The target here is a BON domain-containing protein from the Rhizobium/Agrobacterium group, and the sequence used may be one domain of a longer protein. BON domains are small bacterial domains, often found in proteins associated with the cell envelope. The binder is a nanobody, a single antibody domain that reaches its target mainly through three loops, CDR1, CDR2 and CDR3. Both chains are numbered sequentially, so nanobody positions follow the sequence shown rather than an antibody numbering scheme.

Target sequence: MLGFPAFTGHDEPGRQGHSDAATRASVESALHAAADIEAGEITVSISGSYVILEGFVRRRADVERAIEIAEGVVGRGYVRGRLLRR

Starting nanobody: QVQLQESGGGLVQAGGSLRLSCAASGTISGISTAGWYRQAPGKEREFVATITSSGSTDYADSVKGRFTISRDNAKNTVYLQMNSLKPEDTAVYYCAVIDVDTEYTIGDNHYWGQGTQVTVSS

In silico complex, binder last:
């Protein structure tokens, strides 16, 4: 349960700032576990209350899927995608 | 408005080197992810290299070990150092960048340069 309950229903940086490393790791794990995208080219970082996805994906649908997966971890609207596509 | 200006292309002999530059100007807040792409005549545009704001890089297999992407954030400029050039590297090279203020759910919000020609003769 570590890392996930702390973000559910919360968007204030102060309570979540102590778990930024756990959040990044959870998003990275979710992206790497997804069988329908190749996530090795995606870098995950935290900026304020947002998760930032940077890097490269092969297809347009992979941009949307990567954002969807990360939103599944941190909540809708808390992901910023800065991914270049083929 | 954001404008990207590529420079550094030209004619070079196989085995030679070139360094491409991509300078961003206008209303850009900063460069987040940037990349280089290339398009040879009669072919689709292909990925060459990308670099993130933290400096993480990725490369197409065909250029690994020969090309190096880098950035200078103070100049809003991205570079591609191309070594050990081959005739197969002949293409128009395009820079692409994402502004750090880009919203996520809006599809293709990156900017493209006009391209710079690289021609590698044998």
């Amino acid at each position: 349960m570590l890392g996930f309950p702390a973000f559910t229903g919360h968007d204030e940086p102060g309570r979540q700032g102590h778990s930024d490393a756990a959040t990044r790791a959870s998003v990275e794990s979710a992206l790497h576990a997804a069988a329908d995208i190749e996530a090795g080219e995606i870098t995950v970082s935290i900026s304020g209350s947002y998760v930032i996805l940077e890097g490269f994906v092969r297809r347009r649908a992979d941009v949307e899927r990567a954002i969807e997966i990360a939103e599944g971890v941190v909540g809708r609207g808390y992901v910023r995608g800065r991914l270049l596509r083929r | 408005q954001v404008q990207l200006q590529e420079s550094g292309g030209g004619l070079v002999q196989a085995g030679g080197s070139l360094r491409l530059s991509c300078a961003a100007s206008g209303t850009i807040s900063g460069i987040s992810t940037a990349g280089w792409y290339r398009q040879a005549p009669g072919k689709e545009r292909e990925f060459v290299a990308t670099i993130t704001s933290s400096g993480s890089t990725d490369y197409a297999d065909s250029v690994k070990g020969r090309f190096t992407i880098s950035r200078d954030n103070a100049k809003n400029t991205v570079y591609l150092q191309m070594n050990s050039l081959k005739p197969e590297d002949t293409a128009v090279y395009y820079c692409a960048v994402i502004d750090v203020d880009t919203e996520y759910t809006i599809g293709d919000n990156h900017y493209w340069g006009q391209g710079t020609q690289v021609t590698v003769s044998s």

The site on the target is a patchwork. Two acids, Glu41 and Glu54, sit near the small polar Thr43. Phe56, Leu83 and Leu84 offer greasy surface, and a run of arginines (Arg80, Arg82, Arg85 and Arg86) brings positive charge, with Arg60 and Ile67 contributing from helices. In the starting model, the nanobody's CDR1 reaches Glu54, Gly55 and Arg82, its CDR2 lies over Glu41, Glu54 and Phe56, and its CDR3 runs along Arg82 to Arg85.

Structures and outcomes alike are computed, not measured: each mutant is judged in silico by how a model rates its interface. The starting nanobody is the first reference, and a mutant replaces it only when the calculation prefers the mutant.

What happens when CDR2 takes on a positive charge through T52R, while CDR3 changes through V100Y and Y104R? This mutant is strongly disfavored by the calculation, and the reference stays. In the reference, the nanobody's Thr52 packs against target Glu54, Val100 makes a backbone hydrogen bond to Arg82, and Tyr104 only grazes Ile67, Arg80 and Gly81. The model finds no binding pose it trusts for the mutant, so there are no new contacts to read. One possible factor is that two added arginines meet an arginine-rich target, but the three mutations can't be separated.

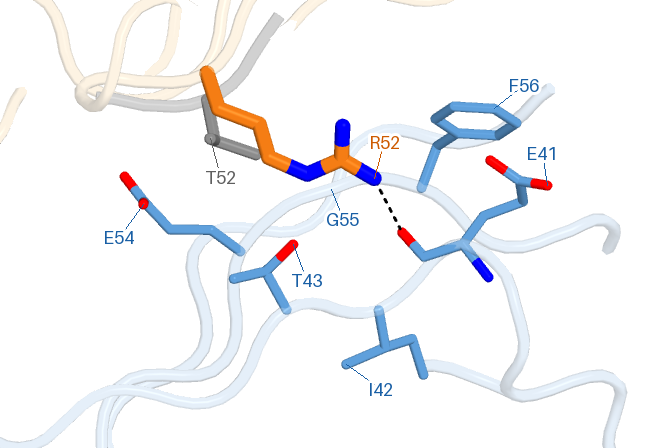
Close-up of T52R, with the old side chain gray, the new one orange and the target's residues, including Glu41, Thr43, Glu54 and Phe56, in blue. Dashes in these pictures mark polar contacts in a single prediction; only those that persist from model to model count as bonds in the text.

Can CDR1 carry an arginine instead, through S32R alone? It is expected to be a far weaker binder, so the mutation is dropped. Ser32 on the nanobody hydrogen-bonds to target Glu54 and rests against Arg82. Arginine could in principle pair with the glutamate, yet the model again settles on no reliable pose. The likely problem is a long, positively charged side chain placed beside Arg82, where a small neutral one fits.

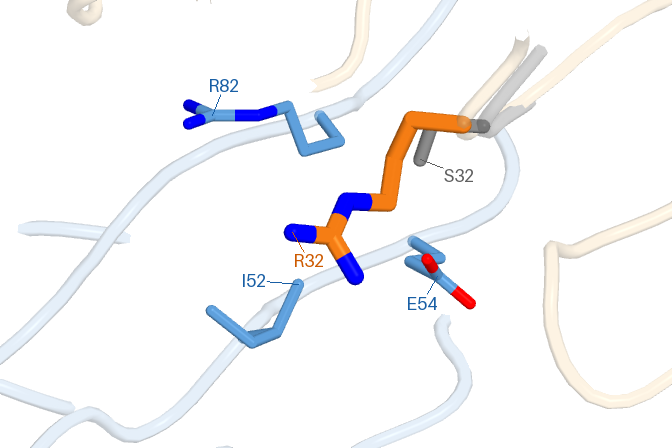
Close-up of S32R beside target residues Glu54 and Arg82.

What do T33H in CDR1 and Y104T and H110I in CDR3 do together? The calculation gives a plain predicted loss, and none of the three is kept. Thr33 is busy in the reference: its side chain hydrogen-bonds to the backbone of target Gly55 and Arg82, and it packs on Gly55 and Leu84. His110 also covers Leu84, while Tyr104 touches the target only lightly. With no trustworthy pose for the mutant, the contacts can't show which change matters. Swapping the compact Thr33 for a bulkier ring is one plausible cause.

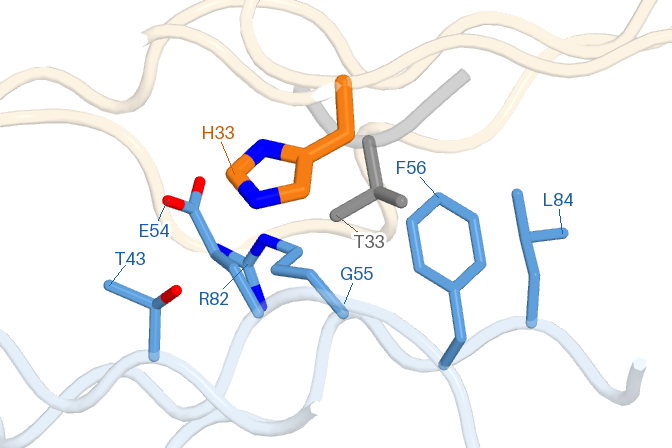
Close-up of T33H near target residues Glu54, Gly55, Arg82 and Leu84.

What if CDR2 gains a large aromatic side chain through T50Y and a charged one through S56R, while H110A trims CDR3? This mutant is favored by the calculation, and all three mutations carry forward into a new reference. Thr50 only packs on target Phe56. Tyr50 keeps that contact, adds packing on Glu41 and Gly55, and hydrogen-bonds to Glu41. Arg56, like Ser56 before it, merely brushes Thr43. On the other side of the ledger, Ala110 covers less of Leu84, Ala96 lets go of the same leucine, and Asp108 no longer packs on Arg85. The broader reach of Tyr50 probably contributes, though this mutant alone can't prove it.

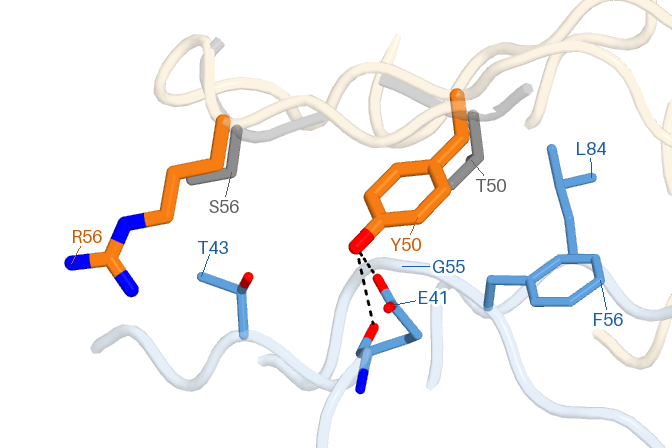
Close-up of T50Y and S56R, with target residues Glu41, Thr43, Gly55 and Phe56.

How does the new reference respond to S32D in CDR1 together with Y104R and D108E in CDR3? The combination is predicted to be deleterious, and the reference holds. Asp32 gains a salt bridge with target Arg82, but it also places a negative charge close to Glu54, where Ser32 had a hydrogen bond. Arg104 finds a salt bridge with Glu71. Glu108, however, loses the salt bridge that Asp108 makes with Arg85 and only skims Arg60. The new attractions may not repay the repulsion at Glu54 and the lost pairing at Arg85, but the shares of each are unknown.

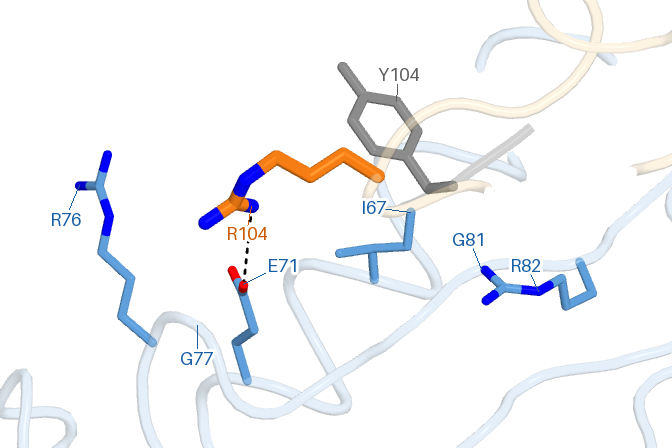
Close-up of Y104R, with target residues Ile67, Glu71, Gly81 and Arg82 among those drawn.

Does T52R behave differently in this background, paired with R56Q in CDR2 and Y104E in CDR3? The mutant is expected to hurt binding badly, and it is set aside. This time Arg52 does make contacts: it hydrogen-bonds to Thr43 and to the backbone of Glu41 while still packing on Glu54. Elsewhere, Thr33 loses its hydrogen bond to the Gly55 backbone and its packing there, Tyr50 no longer packs on Glu41, and Gln56 has no steady contact. The extra bonds at position 52 perhaps come at the expense of its neighbors, though the three mutations remain tangled.

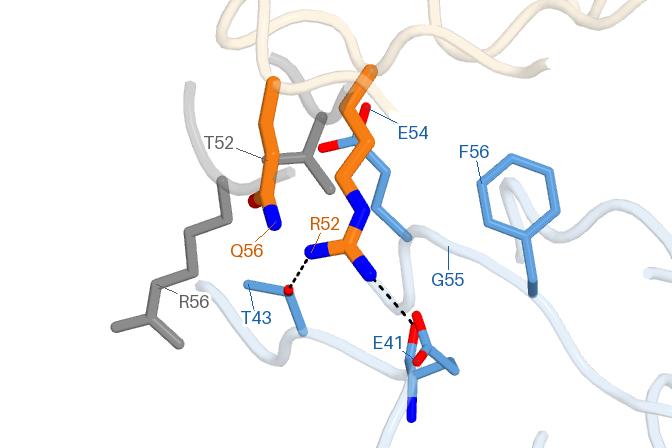
Close-up of T52R and R56Q around target residues Glu41, Thr43, Glu54 and Phe56.

How much does the hydroxyl of Tyr50 matter, if Y50F removes only that? The mutant is expected to be a weaker binder, by a plain margin, and Tyr50 stays. Phe50 still packs on target Gly55 and Phe56, but the hydrogen bond to Glu41 is gone, as is the packing on that residue. Asp58 also stops packing on Glu41, while Phe47 picks up Arg86. Because this is a single mutation, the inference is fairly direct: an aromatic ring suits Phe56, but the polar group is useful beside the acid.

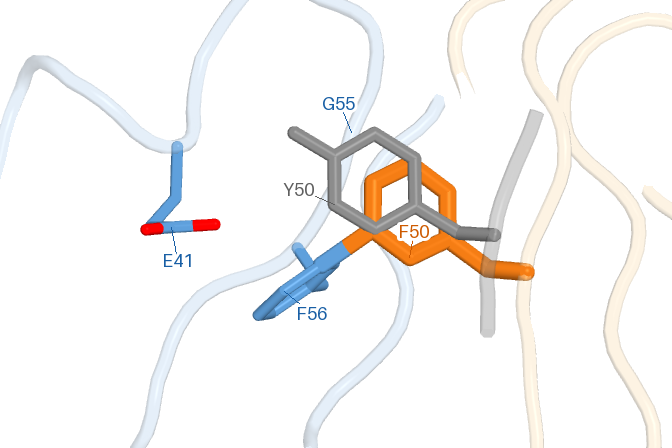
Close-up of Y50F, with target residues Glu41, Gly55 and Phe56.

What does a greasy, branched side chain do at position 52, through T52I alone? It is predicted to be beneficial, and Ile52 joins the reference. Thr52 packs on target Glu54 only, whereas Ile52 packs on both Thr43 and Glu54. The model also shows Asp108 losing its salt bridge with Arg85, yet the balance remains favorable. The simplest reading is that a larger nonpolar side chain fills this spot more fully.

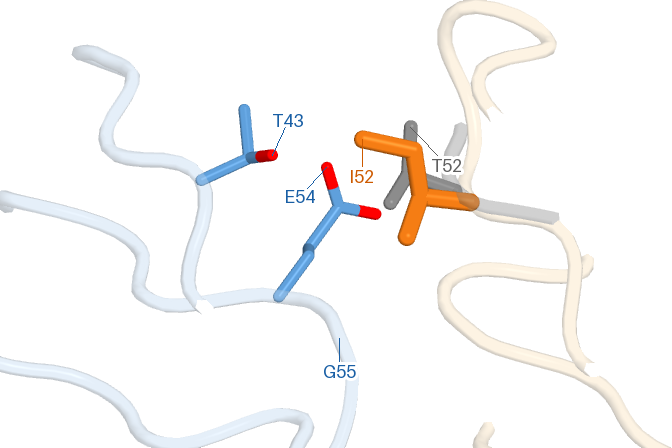
Close-up of T52I, with target residues Thr43, Glu54 and Gly55.

Can the tip of CDR3 be rebuilt with D101R, T102Y and E103D? The calculation calls this mutant neutral, so the reference is unchanged. Asp101 barely meets target Arg82, and Arg101 has no steady contact at all. Thr102 gives up a backbone hydrogen bond to Arg82, and Tyr102 only grazes Arg80, Gly81 and Arg82 in return. Asp103 keeps the packing of Glu103 on Arg80 and adds a salt bridge. Gains and losses may simply cancel.

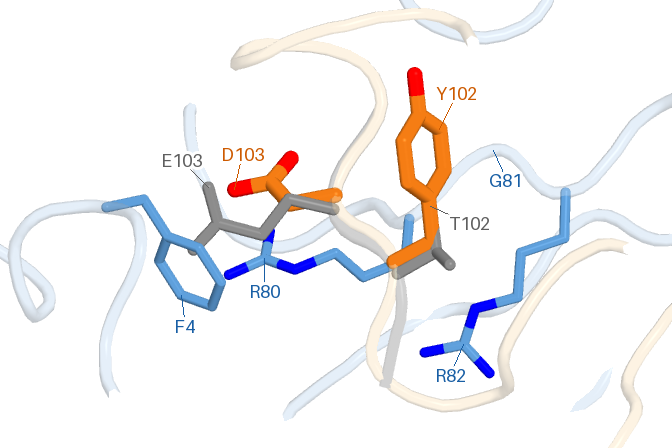
Close-up of T102Y and E103D near target residues Phe4, Arg80, Gly81 and Arg82.

Will CDR1 accept subtler swaps, S32T and T33V, alongside Y104F in CDR3? The calculation predicts a large loss, and all three are rejected. Thr32 still packs on target Arg82 but has no hydrogen bond to Glu54. Val33 packs on Glu54, Arg82 and Leu84, but cannot replace Thr33's side-chain hydrogen bonds to the backbone of Gly55 and Arg82. Tyr37, Tyr50 and Ser53 lose contacts too. Lost polar bonding in CDR1 is a reasonable suspect, with Y104F an unresolved contributor.

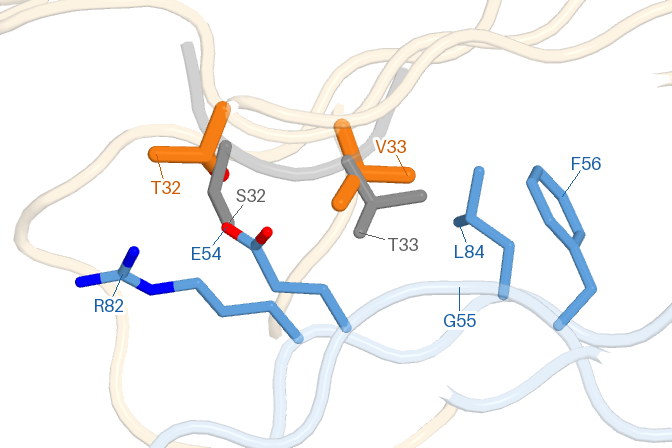
Close-up of S32T and T33V, with target residues Glu54, Gly55, Arg82 and Leu84.

What if T102Y and E103D return without D101R, this time with D58S in CDR2? This mutant is favored, and its three mutations enter the reference. Asp58 sits against target Glu41, acid facing acid; Ser58 removes that clash of charge and hydrogen-bonds to Glu41. Tyr102 packs on Arg82 in place of Thr102's backbone hydrogen bond, while Asp103 has only a slight contact with Arg80. Relief at Glu41 is a sensible explanation, but D58S is never tested alone.

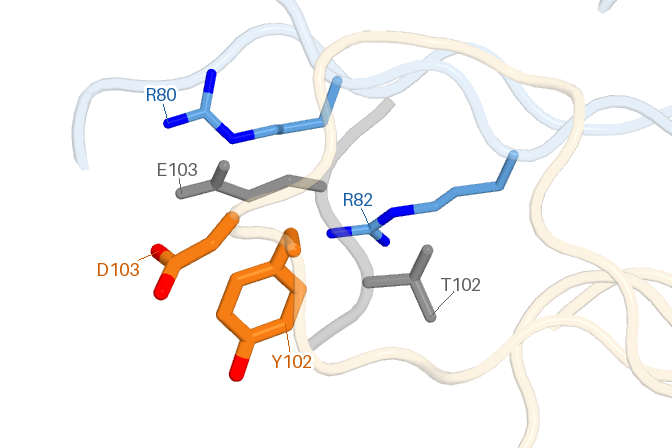
Close-up of T102Y and E103D, with target residues Arg80 and Arg82.

Does D101R by itself change anything in this background? It is predicted to be neutral, and Asp101 remains. Neither side chain has a steady contact with the target. Asp103 gains packing on Arg80 as Tyr102 loses its packing on Arg82, a small reshuffle that fits a flat result.

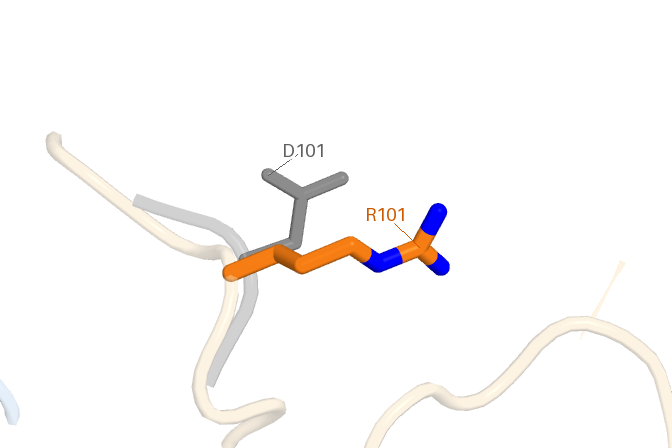
Close-up of D101R, where no target residue is close enough to be drawn.

Can G107D add a useful acid to CDR3? The calculation sees no meaningful change, so Gly107 stays. Gly107 has no steady contact, while Asp107 forms salt bridges with target Arg60 and Arg85. On paper that looks like an improvement. Perhaps the neighboring Asp108 already supplies the negative charge these arginines can use.

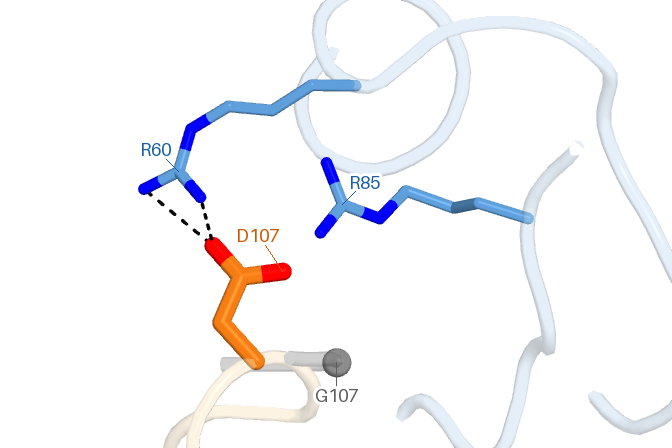
Close-up of G107D with target residues Arg60 and Arg85, the old binder laid onto the new pose.

What follows from Y50D in CDR2 combined with A96L and I98L in CDR3? The mutant is very strongly disfavored and goes no further. Tyr50 bonds to and packs on target Glu41 and also covers Gly55 and Phe56; Ile98 packs on Arg82, Leu83 and Leu84; Ala96 has just a light touch on Leu84. No dependable pose emerges for the mutant. An acid facing Glu41, without the aromatic ring, is a likely liability, but the leucines may matter as well.

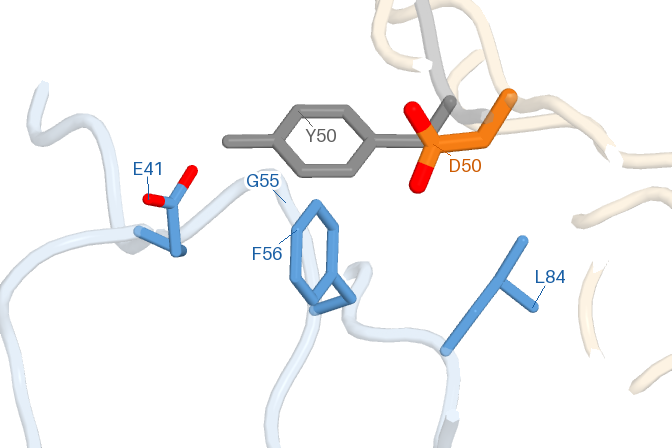
Close-up of Y50D, with target residues Glu41, Gly55, Phe56 and Leu84.

How much rests on the side chain of Thr33, if T33G takes it away? A great deal, by this calculation: the mutant is expected to bind far more weakly, and Thr33 is retained. Its hydrogen bonds to the backbone of target Gly55 and Arg82 vanish, leaving Gly33 with a faint contact at Leu84. Tyr50 also loses packing on Glu41, and Asp108 its salt bridge with Arg60. Glycine simply has no side chain to do threonine's work.

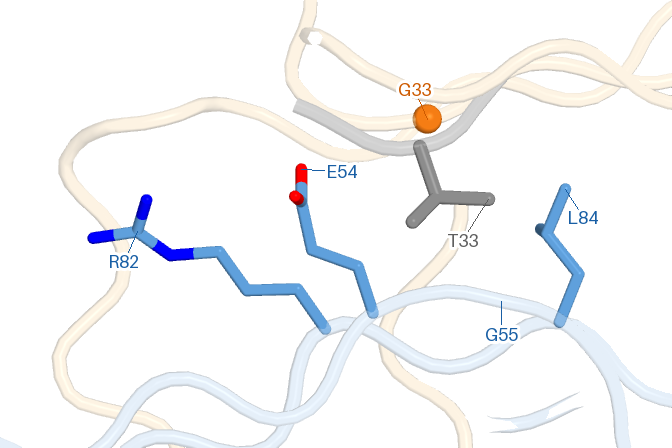
Close-up of T33G, with target residues Glu54, Gly55, Arg82 and Leu84.

And what if S32A removes only the hydroxyl of Ser32? This is a plain predicted loss, so Ser32 also stays. Ala32 still packs on target Arg82 but cannot hydrogen-bond to Glu54. Thr33 loses its hydrogen bond to the Gly55 backbone, and Tyr102 its packing on Arg82. The missing polar group is the probable root of the loss.

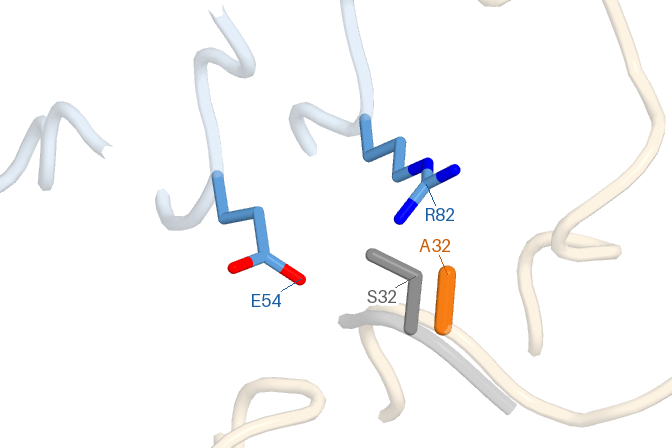
Close-up of S32A, with target residues Glu54 and Arg82.

The best design overall is therefore the reference that took in D58S, T102Y and E103D. It differs from the start by T50Y, T52I, S56R, D58S, T102Y, E103D and H110A, and is predicted to be a far stronger binder than the starting nanobody.

Final nanobody: QVQLQESGGGLVQAGGSLRLSCAASGTISGISTAGWYRQAPGKEREFVAYIISSGRTSYADSVKGRFTISRDNAKNTVYLQMNSLKPEDTAVYYCAVIDVDYDYTIGDNAYWGQGTQVTVSS

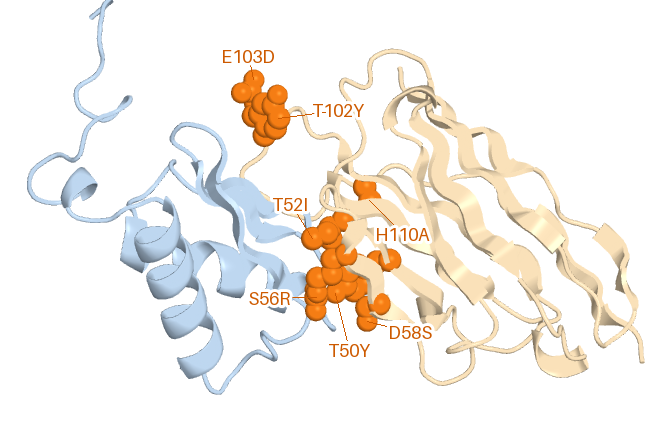
The whole final complex, with the target pale blue, the binder pale orange and the side chains that differ from the start shown as orange spheres.

So what does this target want from a binder? In CDR1, the predictions favor small side chains with a hydroxyl: Ser32 for Glu54 and Thr33 for the backbone of Gly55 and Arg82. Removing either side chain's polar group alone is costly, and arginine at 32 is worse still. In CDR2, they favor a tyrosine at 50, which pairs an aromatic ring for Phe56 with a polar group for Glu41, and an isoleucine at 52 against Thr43 and Glu54. Arginine at 52 appears only in losing combinations, so the case against it is suggestive. Near Glu41, a small polar residue at 58 looks better than an acid, and Arg56 forms a salt bridge with Glu41 in the final model, though neither is isolated.

CDR3 is less settled. Ile98 covers Arg82, Leu83 and Leu84, and Asp108 pairs with Arg60 and Arg85, so a greasy residue and an acid seem suitable there, but both were changed only in company. Every replacement of Tyr104 sits in a disfavored combination, which argues for caution rather than a verdict. Position 101 tolerates a charge reversal, and the extra acid at 107 shows that a new salt bridge need not bring a predicted gain. The broad advice the predictions support is to keep the CDR1 hydroxyls, fill CDR2 with shape and polarity matched to Phe56 and Glu41, and avoid placing acids against Glu41 or bulky positive charge beside Arg82.